Engineer: The target is Methanogenesis marker 6 protein.

Target sequence: MGIETRVIVISPDSEITPEQLKSRLLALISEDKSMASSDVIVKETCFGALIEGEGQKLRVIVEAVRVIDTNGIFSKVRGFPIGDPRICRATRKGGPRPGFHQLELESRLLPAVRKALDKI

Starting minibinder: SPEELEAALNRYVTLEDAKQFREAIATIDRIMRLARKLGFPQDIVDVFQDFRKKVEKLAGISERMNAAGIPFNQ

Backbone model:
């Protein structure tokens, strides 16, 4: 159980905004007495949020926050910490970069994911 | 490719509507493989894994009813 960073992505067809997601994440973190807000970092992004903290706690928080739109909010583990210069190179000004393009691609297909998941 | 993933997602909807559960299961497996390969959120793969288990149960039920001669097309 170590420190991890997770990317949270909101489907473009969701009514949930990145600001609402961040608000809910901060509320969930403040409710957990085992971890103060300084132990978990939340950053708003264009597609949702980044969160960083103890891995097991992050997974619990993400599962809890997803209920606000279960088939429209998803997450994955990020390979680099928030503010890591290597990931900043991927998201920095300097060309059409994989980080933004990958999230744009994922965002475009999330409505089709919702449609498939809504069948059950 | 992303286009293959989108096509697989749409194919699943069609197969589930048609109650072609074994083909739907195969399509779920393809969706999960493509999502992993494209680096899509892990939660998507996990949700489809749970989907697969549910569809497997439906496939088994459908096959047992067909074996007993209970038609679904009446």
């Amino acid at each position: 159980m170590g420190i991890e960073t997770r990317v949270i992505v909101i489907s473009p067809d969701s009514e949930i905004t990145p600001e609402q997601l961040k608000s809910r994440l901060l509320a969930l973190i403040s409710e957990d007495k085992s971890m103060a807000s300084s132990d978990v970092i939340v950053k708003e992004t264009c597609f949702g949020a980044l969160i960083e903290g103890e891995g097991q706690k992050l997974r619990v928080i993400v599962e809890a926050v997803r209920v606000i739109d279960t088939n429209g909010i998803f997450s994955k583990v990020r390979g680099f910490p928030i503010g890591d210069p290597r990931i900043c190179r991927a998201t920095r000004k300097g060309g059409p970069r994989p980080g933004f393009h990958q999230l744009e691609l994922e965002s475009r297909l999330l409505p089709a994911v919702r449609k498939a998941l809504d069948k059950i | 490719s992303p286009e293959e993933l989108e096509a697989a997602l749409n194919r699943y909807v069609t197969l589930e509507d048609a109650k072609q559960f074994r083909e739907a299961i195969a399509t779920i497996d393809r969706i999960m493989r493509l999502a992993r390969k494209l680096g899509f959120p892990q939660d998507i793969v996990d949700v489809f894994q749970d989907f697969r288990k549910k569809v497997e149960k439906l496939a088994g039920i459908s096959e047992r009813m067909n074996a007993a001669g209970i038609p679904f097309n009446q």

Analyst: All structures and binding effects here are computed predictions, untested by experiment.

Engineer: What does p.Lys54Ala do to the binder?

Analyst: Lys54, in helix 3, rests against target Ile120. The replacement is predicted to be damaging, so the starting design remains the current lead. No reliable bound arrangement emerges, which leaves the loss of that contact as only a possible cause.

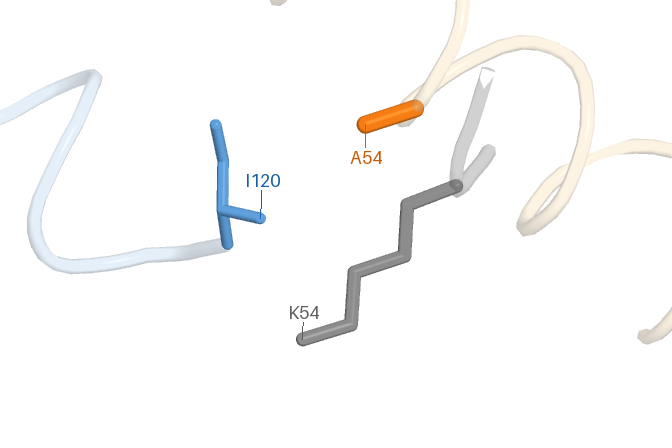
Binder p.Lys54Ala beside target Ile120, with the old side chain gray, the new one orange and target residues blue. The close-ups each come from a single predicted structure, whose polar contacts are dashed; the discussion ignores those that don't recur across predictions.

Engineer: What about p.Pro41Ser?

Analyst: Pro41, in the binder's loop before helix 3, touches target Phe74, Ser75 and Glu106. Predicted affinity increases, and this becomes the current lead. Serine still meets Phe74 and Ser75 and hydrogen-bonds to Glu106 through both backbone and side chain. Proline cannot donate such bonds, which probably explains the gain, even though binder Ile44 loses contact with target Val113.

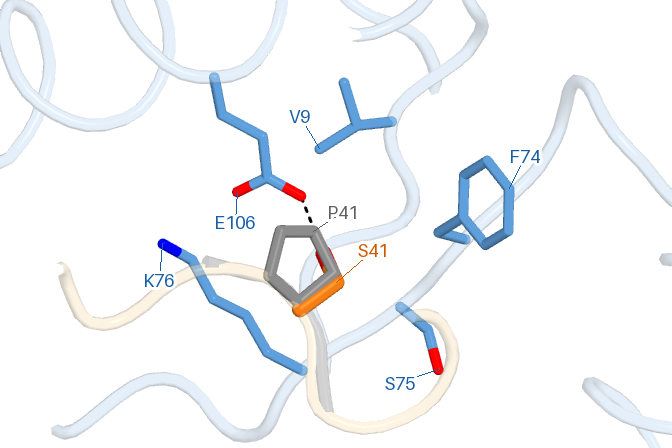
Binder p.Pro41Ser with target Phe74, Ser75 and Glu106.

Engineer: And p.Leu5Lys?

Analyst: Binder Leu5, in helix 1, lies against target Leu109. Predicted affinity decreases sharply, so leucine stays. The variant has no dependable pose, but a charge may be poorly suited to this nonpolar contact.

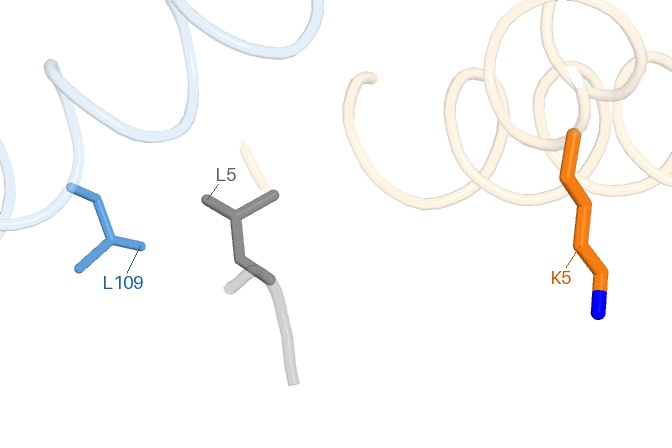
Binder p.Leu5Lys, overlaid on the earlier design's pose, near target Leu109.

Engineer: How do p.Leu5Pro, p.Leu9Glu and p.Ser41Asp fare together?

Analyst: In binder helix 1, Leu5 touches target Leu109, and Leu9 meets target Ala112 and Val113. Binder Ser41 contacts target Phe74 and Ser75 and bonds to Glu106. The combination is predicted to be severely damaging and is dropped. The complex cannot be modelled with confidence. Proline could distort the helix, glutamate could bury a charge, and aspartate could repel Glu106, but the trial cannot separate these effects.

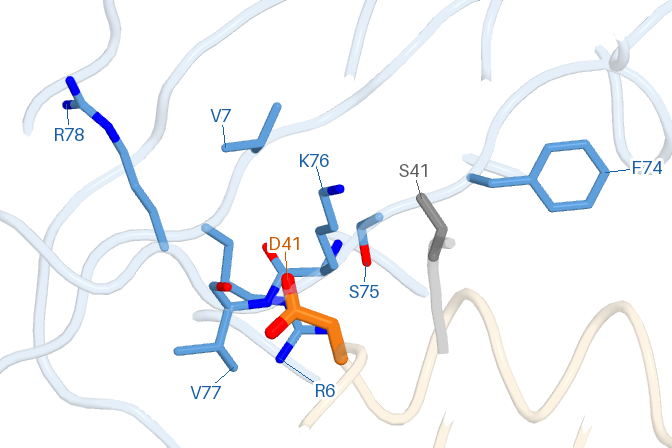
Binder p.Ser41Asp, overlaid on the earlier design's pose, with target Phe74, Ser75 and Lys76.

Engineer: What happens with p.Phe51Leu?

Analyst: Phe51, in binder helix 3, touches target Ala116, Leu117 and Ile120. Leucine is predicted to be advantageous and joins the current lead. It keeps only the Ile120 contact, so the contacts do not explain the improvement.

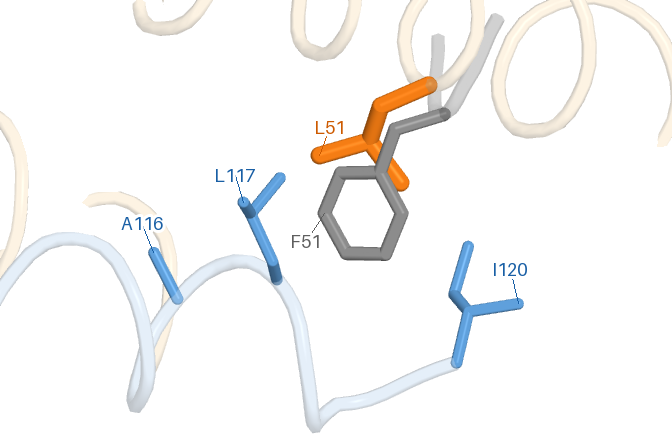
Binder p.Phe51Leu with target Ala116, Leu117 and Ile120.

Engineer: And p.Pro2Val with p.Phe40Lys and p.Val47Leu?

Analyst: Binder Pro2, in helix 1, meets target Leu105. The binder's loop residue Phe40 covers target Leu105, Glu106 and Leu109, and its Val47, in helix 3, touches target Leu117. Predicted affinity decreases, and none is kept. Val2 shifts to Leu109 and Leu47 adds target Phe74, while Lys40 only grazes Glu106 and Leu109. Binder Leu38 also loses its backbone bond to target Gln102. Poorer loop packing may outweigh the contacts gained, though no replacement is isolated.

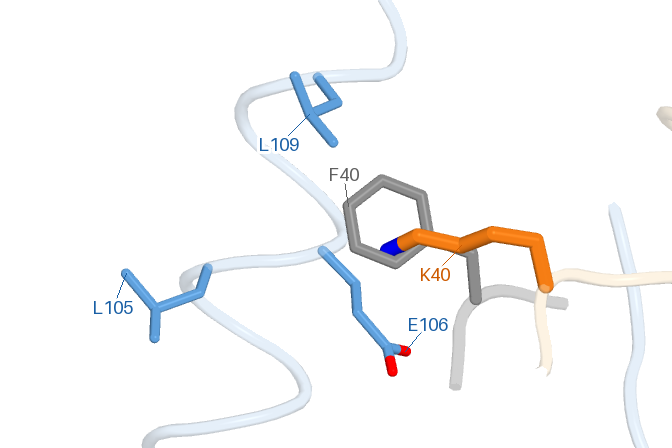
Binder p.Phe40Lys with target Leu105, Glu106 and Leu109.

Engineer: What does p.Gly39Trp do?

Analyst: The backbone of Gly39, in the binder's loop, hydrogen-bonds to target Lys76. Tryptophan is predicted to be tolerated, without benefit, so glycine stays. The bond persists, presumably because it needs no particular side chain.

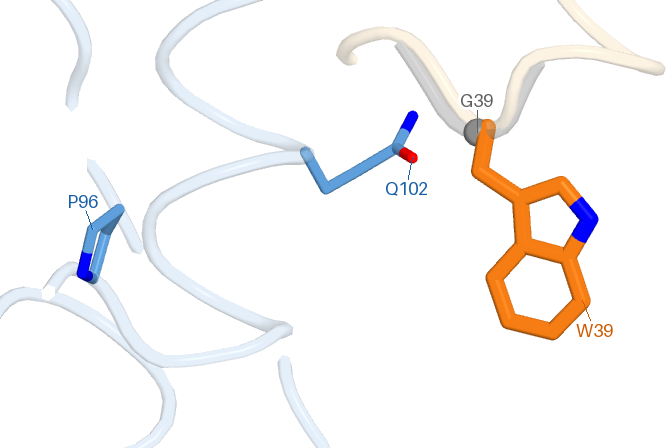
Binder p.Gly39Trp near target Pro96 and Gln102.

Engineer: How about p.Val55Leu?

Analyst: Val55, in binder helix 3, only brushes target Ile120. Predicted affinity is essentially unchanged, and the current lead stands. Leucine makes equally little contact, suggesting a position at the rim of the interface.

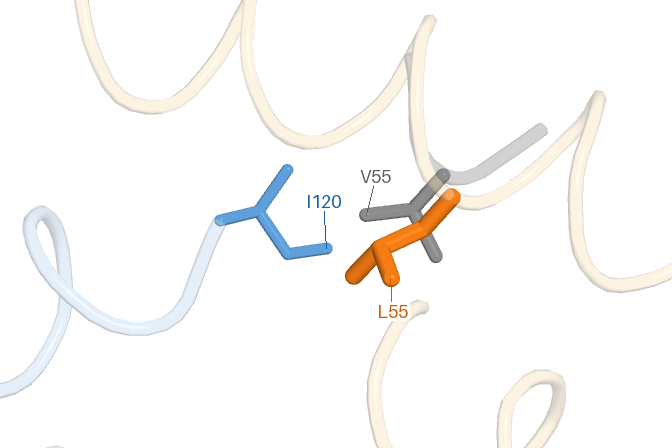
Binder p.Val55Leu near target Ile120.

Engineer: And p.Glu16Met?

Analyst: Glu16, in binder helix 1, lies against target Lys119. This replacement is predicted to be advantageous and is carried forward. Methionine touches both Lys119 and target Ile120, plausibly because a flexible, nonpolar chain suits their hydrocarbon surfaces. Binder Tyr12 also gains a hydrogen bond to the Lys119 backbone, and binder Leu51 reaches target Leu117.

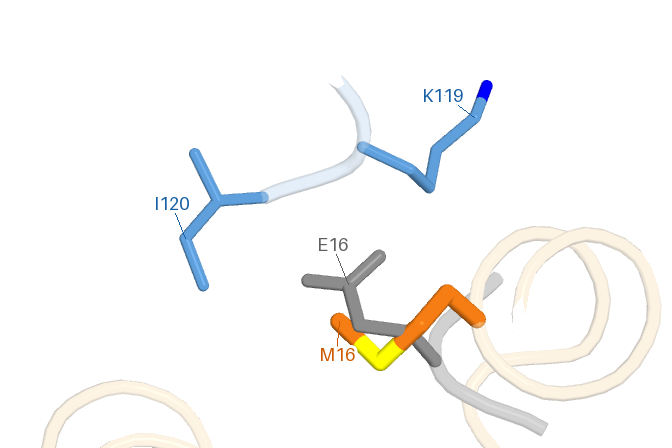
Binder p.Glu16Met with target Lys119 and Ile120.

Engineer: What comes of p.Gln42Glu?

Analyst: Gln42 begins binder helix 3 and bonds backbone to backbone with target Ser75. Predicted affinity holds about level, so glutamine remains. Glutamate keeps that bond, forms a salt bridge with target Arg6 and touches target Lys76. The cost of stripping water from the charges may cancel their attraction.

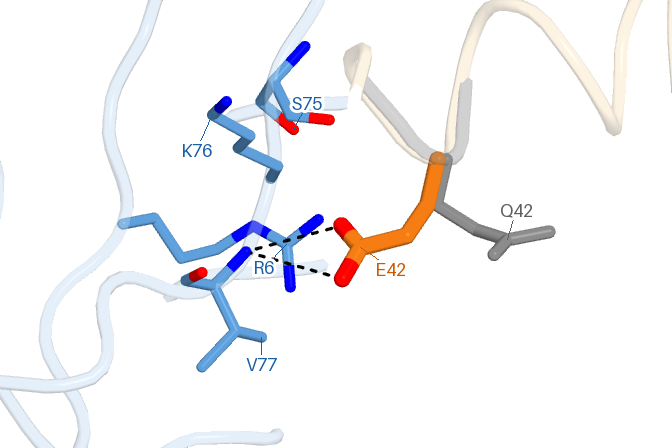
Binder p.Gln42Glu with target Arg6, Ser75 and Lys76.

Engineer: What about p.Pro2Leu?

Analyst: Binder Pro2 sits against target Leu105. The replacement is predicted to be neutral and is not adopted. Leucine reaches target Leu109 as well, but binder Phe40 loses Leu105, so one contact may simply be traded for another.

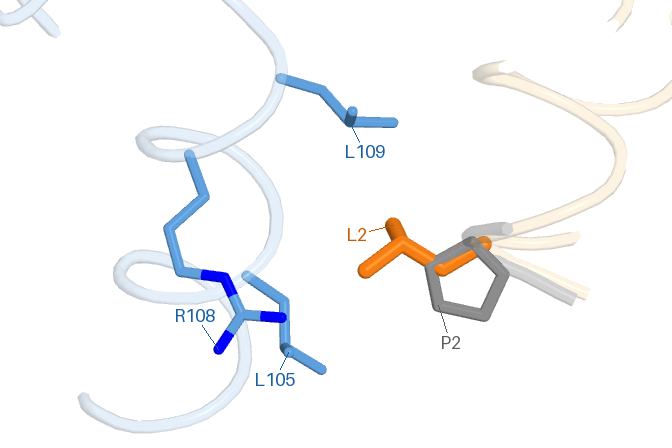
Binder p.Pro2Leu with target Leu105, Arg108 and Leu109.

Engineer: How does the trial combining p.Leu9Met, p.Phe40Met and p.Val47Arg turn out?

Analyst: Binder Leu9 touches target Ala112 and Val113, binder Phe40 covers target Leu105, Glu106 and Leu109, and binder Val47 meets target Leu117. Predicted affinity increases, and all three enter the current lead.

Met9 adds target Ala116, while Met40 gives up Leu105. Arg47 keeps Leu117, lies along target Arg66 and Phe74, and hydrogen-bonds to the backbones of target Thr70 and Ile73. Those bonds may outweigh the like charge of Arg66, though the credit belongs to the set. Elsewhere, binder Leu5 eases away from Leu109, binder Val13 from Ala116, and binder Gly39 loses its bond to target Lys76.

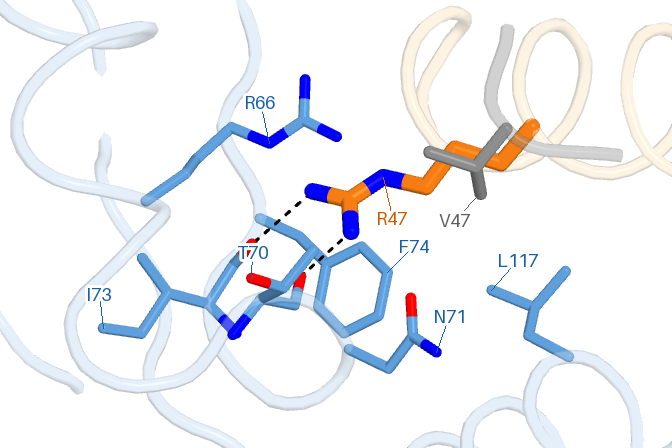
Binder p.Val47Arg with target Arg66, Thr70, Ile73, Phe74 and Leu117.

Engineer: And p.Tyr12Leu?

Analyst: Tyr12, in binder helix 1, rests on target Ala116 and Lys119 and bonds to the latter's backbone. Leucine is predicted to be damaging, so tyrosine is retained. Leu12 hardly reaches Ala116, and binder Met9 loses that residue too. The position probably benefits from both the ring's reach and its hydroxyl.

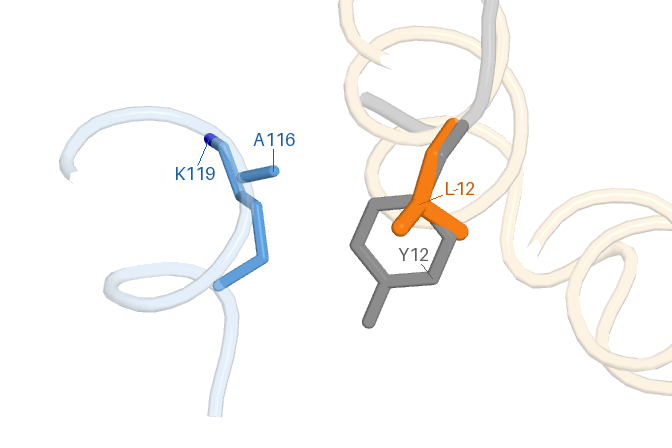
Binder p.Tyr12Leu with target Ala116 and Lys119.

Engineer: What does p.Leu51Gln do?

Analyst: Binder Leu51 now touches target Leu117 and Ile120. There is little change in predicted affinity, and leucine stays. Glutamine still meets Leu117 and hydrogen-bonds to the target backbone at Ala116, Leu117 and Lys119, while binder Tyr12 no longer rests on Lys119. Polar bonds at the end of this target helix may compensate for the lost packing.

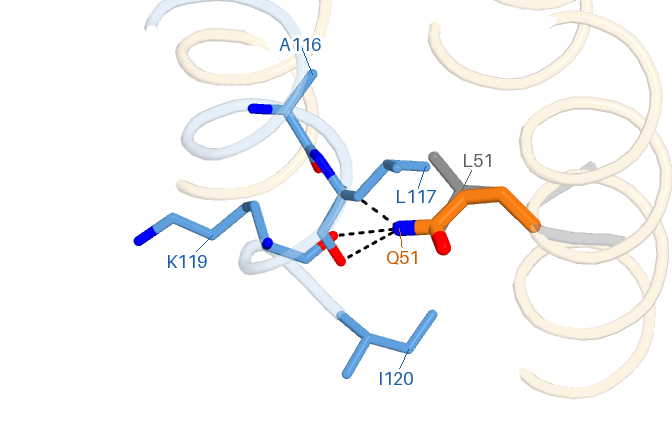
Binder p.Leu51Gln with target Ala116, Leu117, Lys119 and Ile120.

Engineer: What about the reversal p.Met40Phe?

Analyst: Binder Met40 contacts target Glu106 and Leu109. Phenylalanine is predicted to be tolerated but no better, so methionine remains. The ring regains target Leu105, and binder Leu5 returns to Leu109. Since either residue serves, the earlier combined gain probably comes from Met9, Arg47 or both.

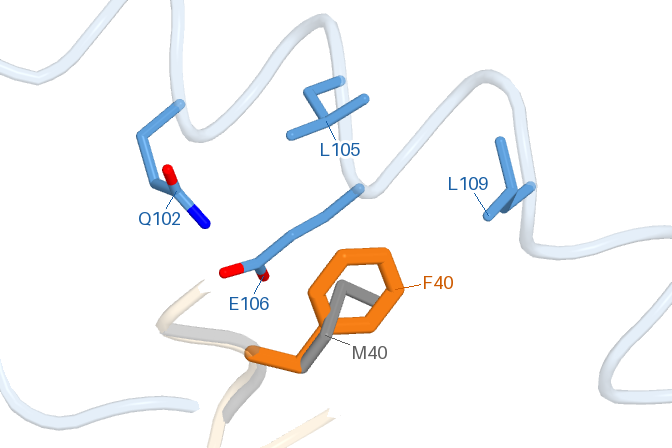
Binder p.Met40Phe with target Leu105, Glu106 and Leu109.

Engineer: And p.Leu5Ser, p.Met40Ser and p.Asp43Asn together?

Analyst: Binder Leu5 now just skims target Leu109, and binder Met40 lies on target Glu106 and Leu109. Asp43, in binder helix 3, touches target Phe74 and bonds to the backbone of target Ser75. Predicted affinity decreases, leaving the current lead in place. Asn43 keeps those contacts, touches target Arg66 and bonds to target Glu63, but neither serine makes much contact. Lost nonpolar bulk at binder position 40 is a plausible cause, although the trial does not isolate it.

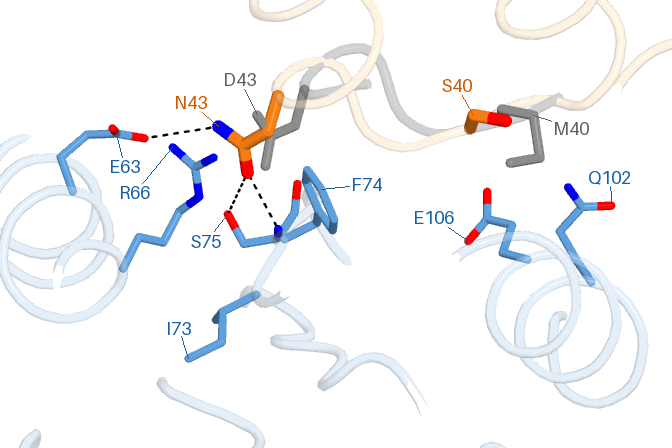
Binder p.Asp43Asn and p.Met40Ser with target Glu63, Arg66, Phe74, Ser75, Gln102 and Glu106.

Engineer: How does p.Gly39Ser fare?

Analyst: In the current lead, the Gly39 backbone bonds to target Gln102. Predicted affinity stays about the same, and glycine is kept. Serine makes the same bond, which suggests, as tryptophan does, that the side chain matters little here.

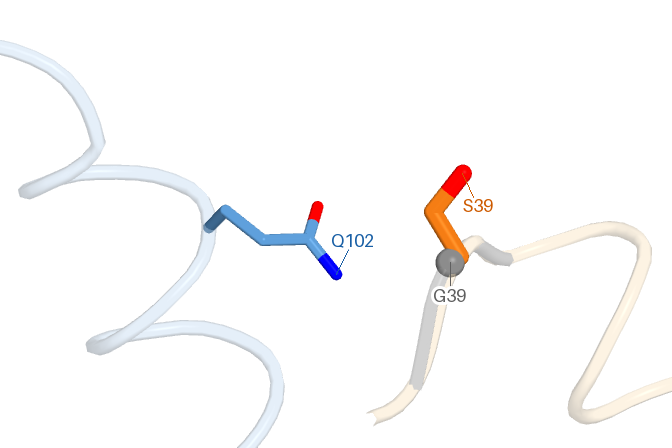
Binder p.Gly39Ser beside target Gln102.

Engineer: And p.Gln49Glu?

Analyst: Gln49, in binder helix 3, has no consistent contact with the target. The replacement is predicted to be neutral and is not carried forward. Glutamate finds no steady partner either, likely because the position lies outside the interface.

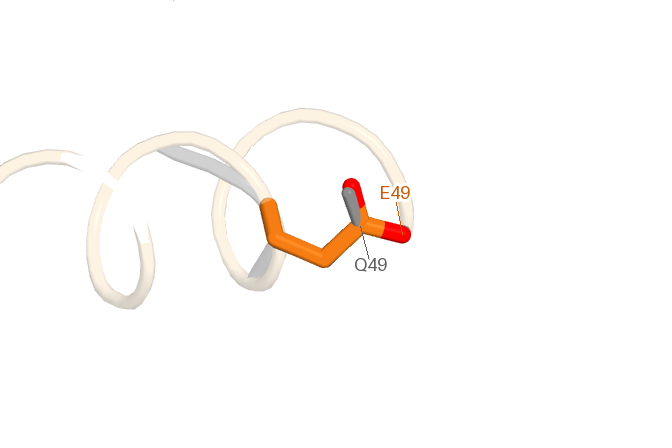
Binder p.Gln49Glu, with no target residue close enough to be drawn.

Engineer: Which design ranks highest overall?

Analyst: The one carrying p.Leu9Met, p.Glu16Met, p.Phe40Met, p.Pro41Ser, p.Val47Arg and p.Phe51Leu. Its predicted affinity is far above that of the start, and its interface is modelled with confidence.

Its sequence is: SPEELEAAMNRYVTLMDAKQFREAIATIDRIMRLARKLGMSQDIVDRFQDLRKKVEKLAGISERMNAAGIPFNQ

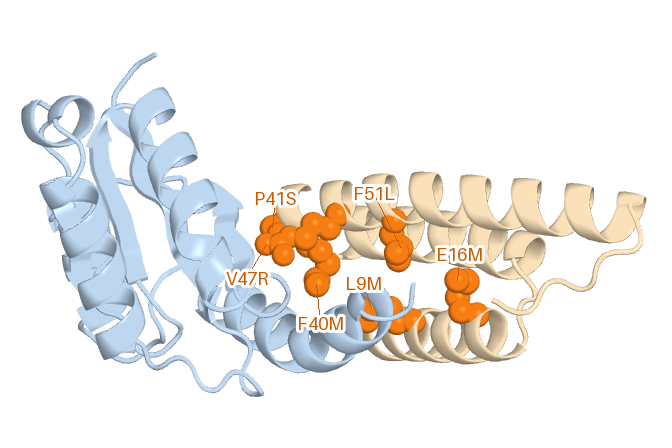
The whole final complex, with the target pale blue, the binder pale orange and side chains that differ from the start as orange spheres.

Engineer: What does this target want from a binder?

Analyst: The predictions favor mostly nonpolar cover along the target's surface from Leu105 to Ile120. Binder helix 1 supplies Met9, Val13 and Met16, with Tyr12 bonding to the target backbone and Asp17 pairing with target Lys119. Binder helix 3 adds Phe48, Leu51 and the long chain of Lys54. At position 51, leucine is preferred to phenylalanine, and glutamine does about as well as leucine.

In the binder's loop, they favor methionine or phenylalanine at 40 and serine over proline at 41, although that serine's bonds to target Glu106 give way to contact with target Lys76 in the final model. Along the target strand around Phe74, binder Ile44 provides packing, while Asp43 and Arg47 bond to the target backbone. The benefit of Arg47 is not separated from that of Met9.

They disfavor lysine at binder position 5, leucine at 12 and alanine at 54. Proline at 5, acidic residues at 9 or 41, and lysine or serine at 40 are suspect, but appear only in combinations. The single replacements at 2, 39, 42, 49 and 55 leave predicted affinity about level, even where one adds a salt bridge.